User: The target is a DUF2141 domain-containing protein from Caulobacteraceae.

Target sequence: MLFLAAALLLLTTQAAPADSSVVVTFETGARTGSVMVALYDSEAAYNGGPAVARLAVPADGPVVARFDHLPAGDYAVKAFHDVNGDGRMNANPFGIPIEPYAFSNNAVGNMGPARWAAARFPVSGQTAQTISIR

Starting nanobody: EVQLVESGGGLVQAGGSLGLSCSASGLDFEDYSMGWYRQAPGKQREFVARISKEGLTMYADTVKGRFTISRDNAKNTVYLQMNSLKPEDTAVYYCSSLKNYFIQYWGQGTLVTVSS

Structure prediction before any mutation:
């Protein structure tokens, strides 16, 4: 009979409380259309997977997106300003947006989206981001 | 699962030529802009060339006139023809795909070494 000292790892498997929030304030140039906001809760989601939440915020007033009931963890934001209101991100033939776009932490990409490592931010409790999208 | 697989890297003398290719699977290739980036040791990854889904091309200033990007949609493959190579072109070359500016995938890279 072999006793392993494996009594040691009593991991609780309870889901983390979903009581965190993110409030994103966008600084826009134009006051028309809407800022289309996507929130991602992992690198895999950010790199081609589904957003955990999406919002469209009219640009004719304060541009504030609020995401509630989030588990604590790392998140990132992608946004574009749909200035003409057509529901699409307008881009040049090379796929570079001609409408304003931005990422959390005001991260910048290199001929593509900002990488997760630059855009991610920790969320625990109430967390705020201010993103310039001009 | 999206996979981008580069091939054609190797050692070449300065002034020589080398052709790279990148095979894509797990994506609808015709919907993507395709591109090449490179990363020299100790440097940030930098843009080299891009070809839109319609075939329009863009090049970094450092490679204009020497490098040519092309694509074959029937083979799900993008190519980079590199001529007049310089030691400064030594890097790991990465294939990349981009859709809607926000969906970007990367290959694992192929090493190009240009000896003087």
């Amino acid at each position: 009979m072999l006793f392993l000292a494996a009594a040691l790892l009593l991991l609780t498997t309870q889901a983390a409380p979903a009581d965190s929030s993110v409030v994103v304030t966008f600084e826009t140039g134009a006051r028309t259309g809407s800022v289309m906001v996507a929130l991602y809760d992992s690198e895999a989601a950010y790199n081609g997977g589904p957003a955990v939440a999406r919002l469209a915020v009219p640009a004719d007033g304060p541009v504030v997106a609020r995401f509630d009931h989030l588990p604590a963890g790392d998140y990132a934001v992608k946004a574009f300003h749909d200035v003409n209101g057509d529901g699409r991100m307008n881009a040049n033939p090379f796929g570079i947006p001609i409408e304003p776009y931005a990422f959390s932490n005001n991260a910048v990409g290199n001929m593509g989206p900002a990488r997760w490592a630059a855009a991610r931010f920790p969320v625990s409790g109430q967390t705020a981001q201010t993103i310039s999208i001009r | 699962e999206v996979q981008l697989v580069e091939s054609g890297g190797g050692l070449v003398q300065a002034g020589g030529s080398l052709g790279l290719s990148c095979s894509a699977s797990g994506l609808d290739f015709e919907d993507y802009s395709m591109g090449w980036y490179r990363q020299a040791p100790g440097k940030q990854r930098e843009f080299v060339a891009r070809i839109s889904k319609e075939g329009l091309t863009m090049y970094a200033d450092t490679v204009k006139g020497r490098f040519t990007i092309s694509r074959d949609n029937a083979k799900n493959t993008v190519y980079l023809q590199m001529n007049s190579l310089k030691p400064e072109d030594t890097a790991v070359y990465y294939c990349s795909s981009l859709k809607n500016y926000f969906i970007q995938y990367w290959g694992q890279g192929t090493l190009v070494t240009v000896s003087s």

Every structure and effect on binding here is a prediction model's presumably reasonable guess, not a measurement.

How does a variant with the binder mutations R50L and Q104W bind compared with the starting design?

Advisor: It is predicted to bind more weakly. Numbering sequentially along each chain, binder R50 in CDR2 lies against target M111 and hydrogen-bonds to its backbone, while Q104 in CDR3 rests on target P113. The variant cannot be placed reliably. Leucine's side chain cannot supply that hydrogen bond, but either mutation could be responsible. The starting sequence remains the working design.

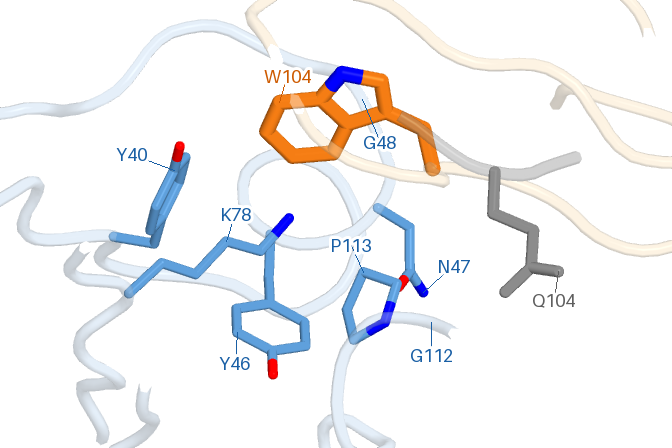
Q104W near target K78, G112 and P113, with the old side chain gray, the new one orange and target residues blue. Here and below, any dashes link polar atoms that lie close in one sampled model; only those that persist from model to model count as bonds in the text.

User: Would the L98T variant bind less well than the working design?

Advisor: Yes, less well, according to the prediction. L98 in CDR3 only grazes target M111 and P113, yet threonine leaves the binding pose uncertain. Leucine may help shape the loop, so it stays.

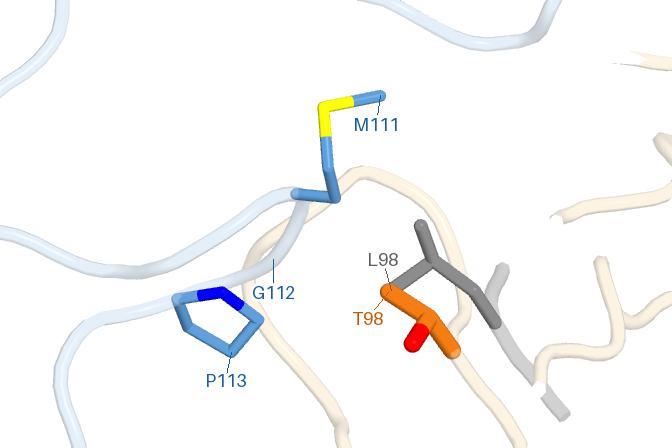
L98T beside target M111, G112 and P113.

User: Rate L98S for its effect on binding.

Advisor: Harmful, the model suggests. The light contacts with target M111 and P113 again give way to an unresolved pose. Both replacements are smaller and more polar than leucine, hinting that this position needs hydrophobic bulk.

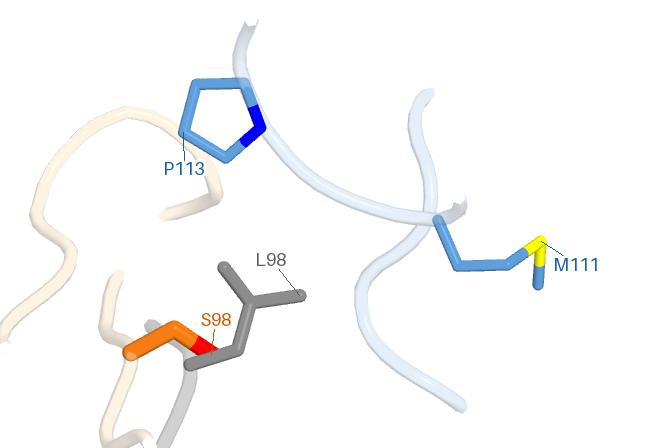
L98S beside target M111 and P113.

User: What do N100W and Y101I together do to affinity?

Advisor: They reduce predicted affinity. In CDR3, N100 just brushes target M89. Binder Y101 packs against target G95, I96, P97, Y101, M111 and G112, with hydrogen bonds to that target tyrosine and the G112 backbone. The variant has no dependable pose, and the two effects cannot be separated here. The pair is dropped.

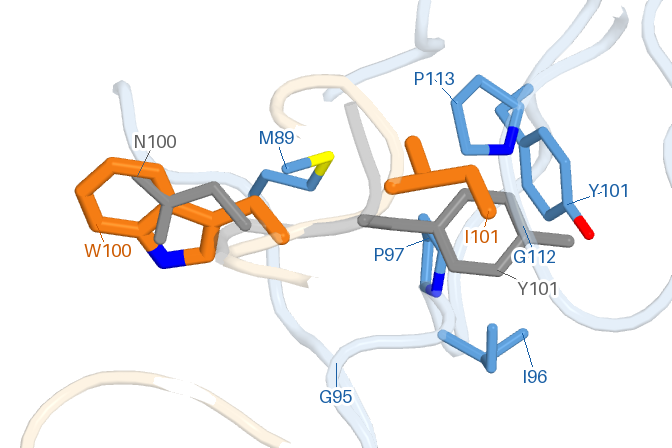
Y101I and N100W near target M89, P97 and Y101.

User: Describe how the variant with T57V and Y101I binds compared with the working design.

Advisor: It is predicted to bind more tightly, and it becomes the working design. Position 57 in CDR2 skims target F94 before and after. I101 gives up the tyrosine's hydrogen bonds, makes a backbone hydrogen bond to target K78, and nestles against target M89, P97, Y101, F103 and P113. Elsewhere, binder S33 gains packing on target F94 and a hydrogen bond to its backbone, binder R45 packs against target R115, and binder F102 loses target F103.

Isoleucine plausibly suits this largely nonpolar patch, which casts suspicion on N100W in the previous step, though neither mutation here is tested alone.

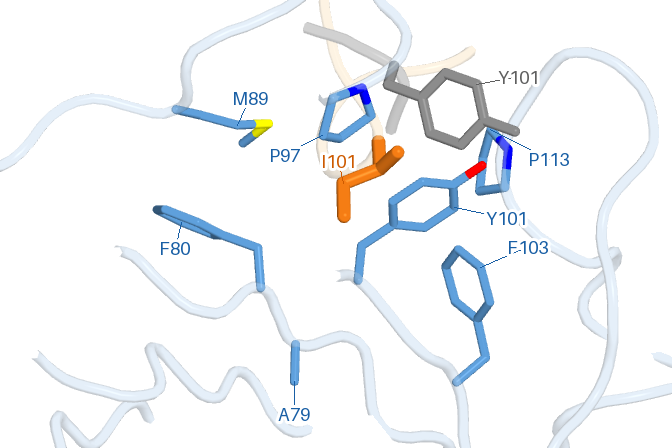
Y101I among target M89, P97, Y101, F103 and P113.

User: Would L98I with Y105D bind less well than the working design?

Advisor: Yes, far less well in the prediction, so neither is kept. In CDR3, L98 now rests on target P113, and Y105 lightly meets target N47 and G48. The variant's placement is unreliable. Branching nearer the backbone at 98, or trading a ring for a charge at 105, might disturb the loop.

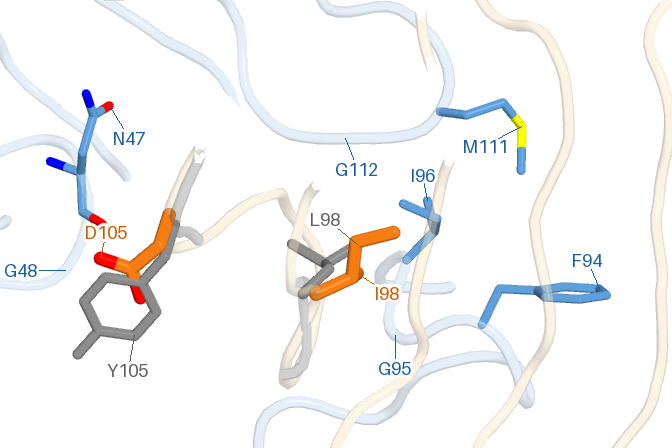
L98I and Y105D laid onto the earlier design's pose, near target N47, G48, G95 and M111.

User: Rate E30S as a change to binding.

Advisor: Neutral, going by the prediction. Neither glutamate nor serine at this CDR1 position keeps a lasting contact with the target. The working design retains E30.

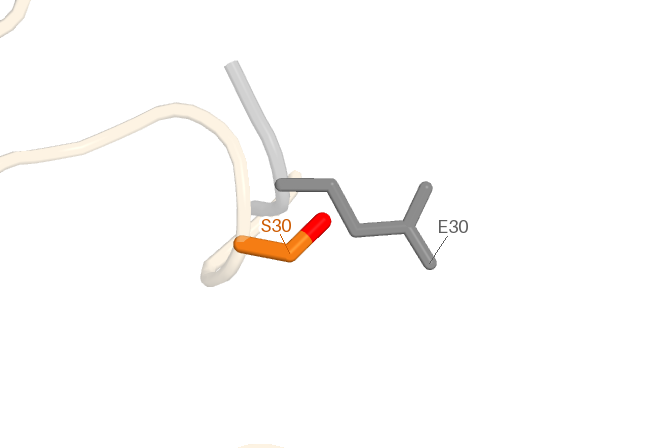
E30S, with no target residue near enough to draw.

User: What do S33A and I101T do to affinity?

Advisor: They reduce computed affinity sharply and are discarded. Alanine at 33 in CDR1 removes the hydroxyl available to bond with the target F94 backbone. Threonine at 101 brings a hydroxyl to where isoleucine meets target M89, P97 and F103. Either could be costly, but there is no trustworthy pose to show the new contacts.

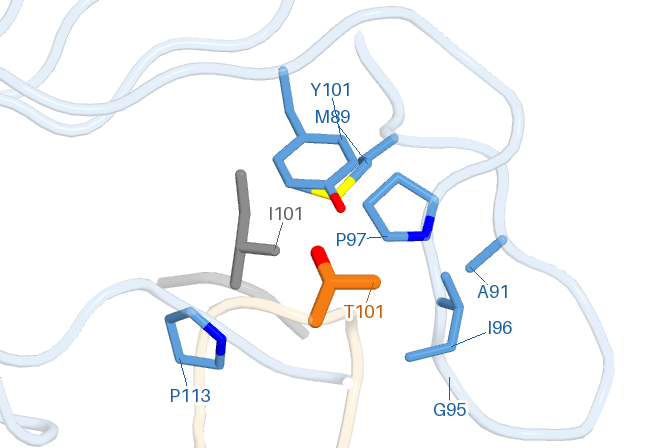
I101T near target M89, I96, P97 and Y101.

User: How does the variant with I101V and F102Y compare with the working design?

Advisor: It is predicted to bind much more weakly, so I101 and F102 stay. F102 in CDR3 sits against target K78, F80 and M89, and its backbone hydrogen-bonds to K78. The variant's geometry is uncertain. Valine may underfill the isoleucine's site, or tyrosine's hydroxyl may fit poorly in the mostly nonpolar space next door.

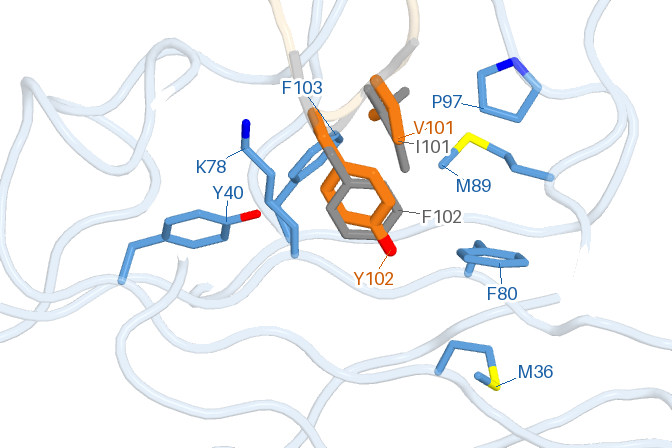
I101V and F102Y near target K78, F80, M89 and P97.

User: Would M58N bind less well?

Advisor: Yes, weaker binding is predicted. M58 in CDR2 spans target F94 and M111, whereas asparagine reaches only F94. Binder R45 also loses target R115, and binder I101 loses target F103. The longer, nonpolar methionine seems better suited to bridging two hydrophobic side chains, and it is retained.

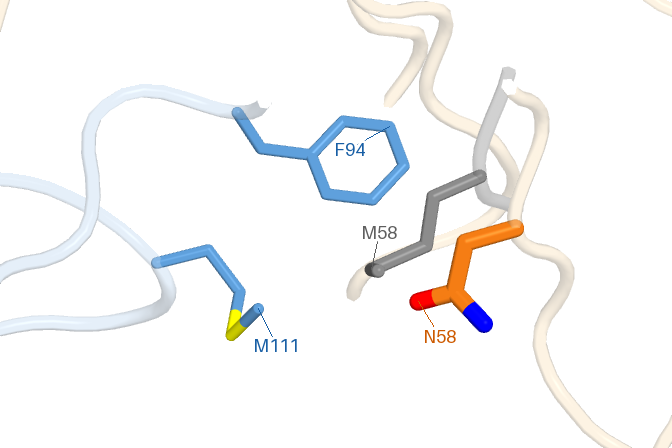
M58N beside target F94 and M111.

User: Rate the combination of I51L and N100K.

Advisor: Very harmful to modelled binding, so it is left behind. I51 in CDR2 hardly reaches target F94, while N100 now lies against target M89. No convincing pose emerges. A charged lysine may be unwelcome beside that methionine, or leucine may alter how CDR2 is supported.

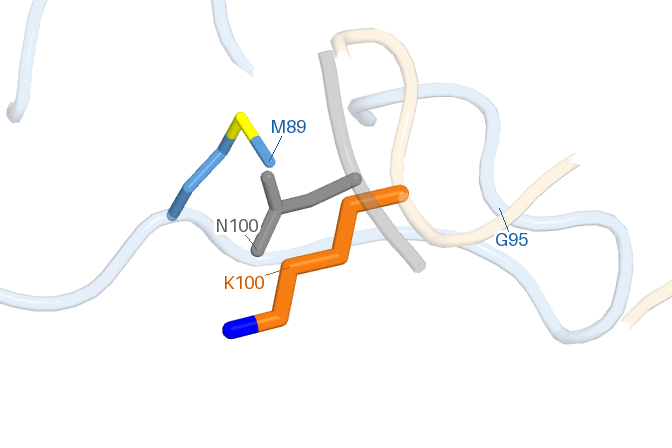
N100K near target M89 and G95.

User: What does S52T do to affinity?

Advisor: It raises predicted affinity and joins the working design. Serine at this CDR2 position contacts target P93 and F94, while threonine keeps only F94. Binder Y37, I101 and F102 gain packing against target N110, G112 and A79, respectively. Meanwhile, binder S33 loses its hold on target F94, and binder R45 leaves target R115. The interface may be settling differently, but this exchange does not clearly explain the gain.

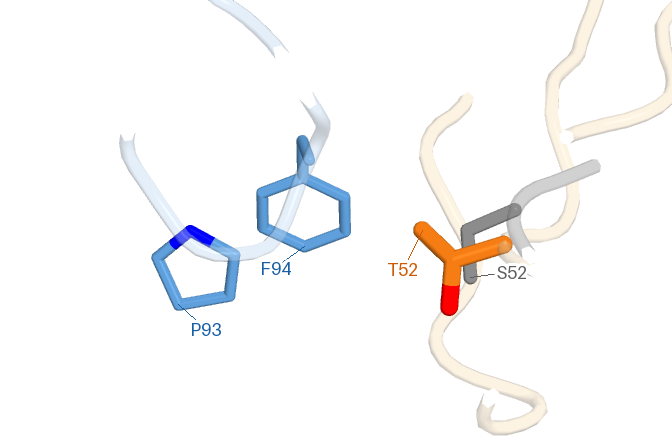
S52T beside target P93 and F94.

User: Describe how I101S binds relative to the working design.

Advisor: It is expected to bind far more weakly, so I101 remains. Isoleucine currently fits against target M89, P97, Y101 and G112, and with serine the complex cannot be modelled with confidence. This single mutation suggests that a small polar side chain cannot replace that hydrophobic packing.

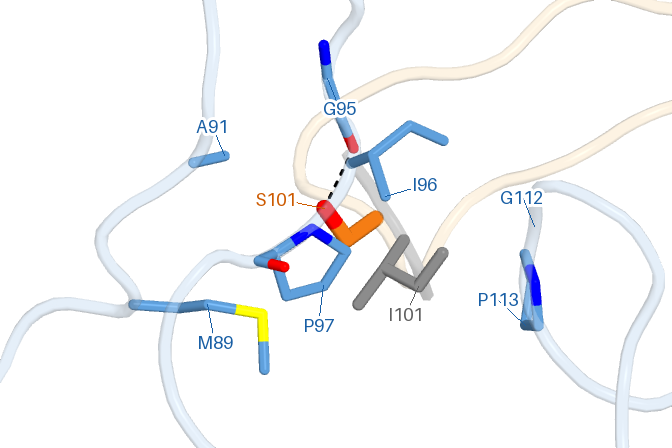
I101S near target M89, P97 and G112.

User: Would S33I bind less well than the working design?

Advisor: No, it is predicted to bind far better, and it is carried forward. S33 has no stable target contact at this point, whereas isoleucine reaches target F94. Binder R50 also gains packing against F94 and a hydrogen bond to its backbone, and binder T52 picks up target P93, although binder Y37 loses its bond to the target M111 backbone. The larger hydrophobic side chain probably helps enclose the F94 ring.

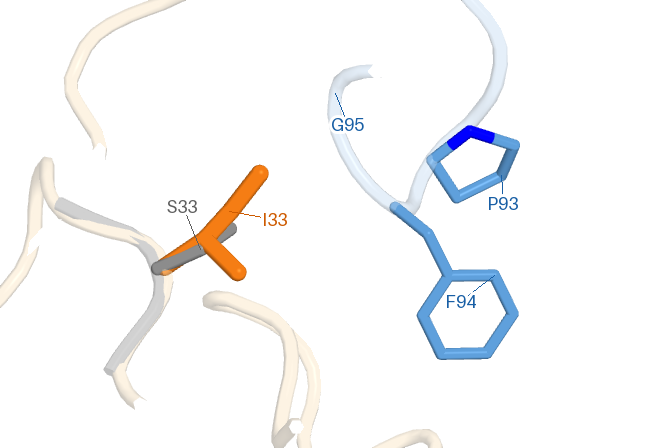
S33I beside target P93, F94 and G95.

User: Rate N100E together with I103R.

Advisor: Strongly harmful to predicted binding, and neither is adopted. Glutamate at 100 loses the contact with target M89. At 103 in CDR3, isoleucine grazes target G48 and P113, while arginine leans on G48. Binder Y37 regains its bond to target M111, but binder T52 loses target P93 and binder I101 loses target Y101. New charges may unsettle the loop, though their separate roles are unknown.

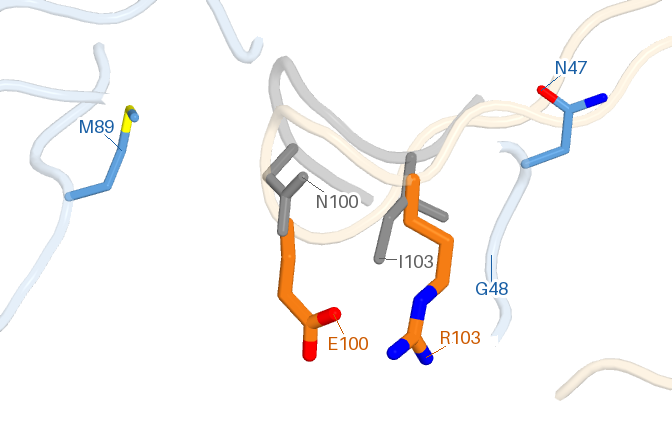
I103R and N100E near target N47, G48 and M89.

User: What do E30S and T52S do to affinity?

Advisor: They raise it in the prediction, and both enter the working design. Position 30 still makes no steady contact, and serine at 52 meets target P93 and F94 just as threonine does. Binder L56 in CDR2 gains target P93, but otherwise the contacts explain little. Since E30S alone is neutral earlier and S52T helps, the preference at 52 may depend on having I33 nearby. This pair does not isolate that effect.

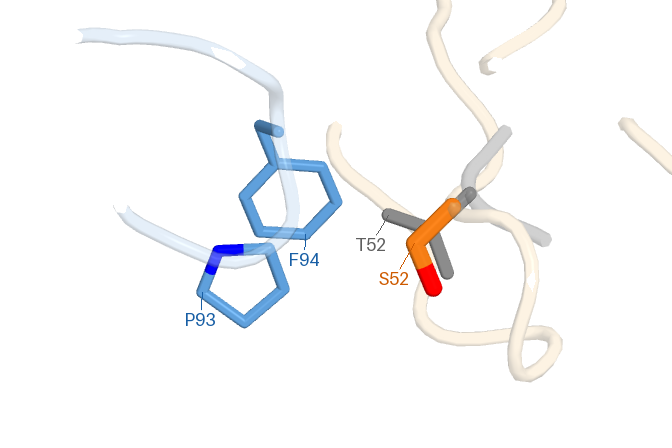
T52S beside target P93 and F94.

User: How does the variant with I33V and I101T bind compared with the working design?

Advisor: Much more weakly, by prediction, so it is set aside. V33 still touches target F94. T101 keeps target M89 and P97 but loses target Y101 and G112, while binder Y37 recovers its bond to the target M111 backbone. Reduced packing at 101 fits the other results with smaller residues there, although shortening I33 may also contribute.

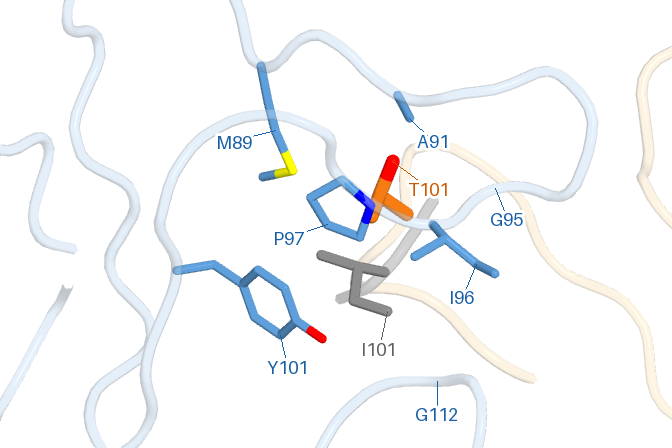
I101T among target M89, P97, Y101 and G112.

User: Which design comes out best overall?

Advisor: The working design with E30S, S33I, T57V and Y101I, with position 52 back at serine. It is predicted to bind far better than the start, and its interface is modelled with confidence.

Final sequence: EVQLVESGGGLVQAGGSLGLSCSASGLDFSDYIMGWYRQAPGKQREFVARISKEGLVMYADTVKGRFTISRDNAKNTVYLQMNSLKPEDTAVYYCSSLKNIFIQYWGQGTLVTVSS

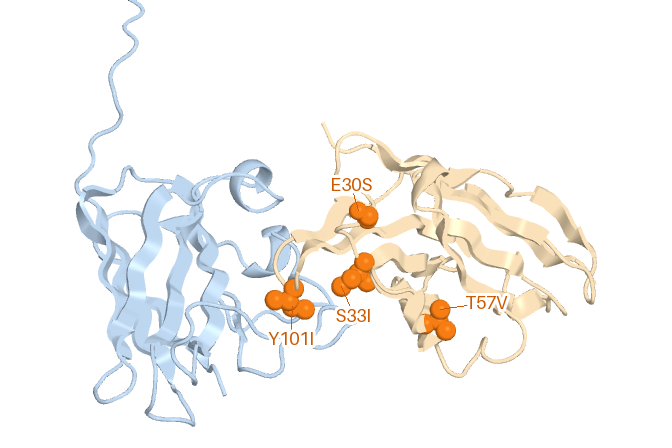
The whole final complex, with the target pale blue, the binder pale orange and side chains that differ from the start as orange spheres.

User: What does this target want from a binder?

Advisor: The predictions favor hydrophobic packing in two areas, supported by hydrogen bonds involving the backbone. In one, binder I33, R50, S52, L56 and M58 surround target F94, while binder F47, R50 and M58 meet target M111. Isoleucine is favored over serine at 33, and methionine over asparagine at 58, while the choice of serine or threonine at 52 appears to depend on context. R50 bonds to the target backbone at F94 and M111, and framework Y37 does so at N110.

In the other, CDR3 places I101 against target M89, P97, Y101 and G112, and the F102 ring against the target's K78 to F80 strand, M89, Y101 and F103. Binder L98, N100 and Q104 add contacts with target G95, M89 and P113, respectively.

The predictions argue most directly against small polar replacements at binder positions 58, 98 and 101. They also disfavor variants with a charge at 100, 103 or 105, tryptophan at 100 or 104, or tyrosine at 102, though that evidence comes only from paired mutations.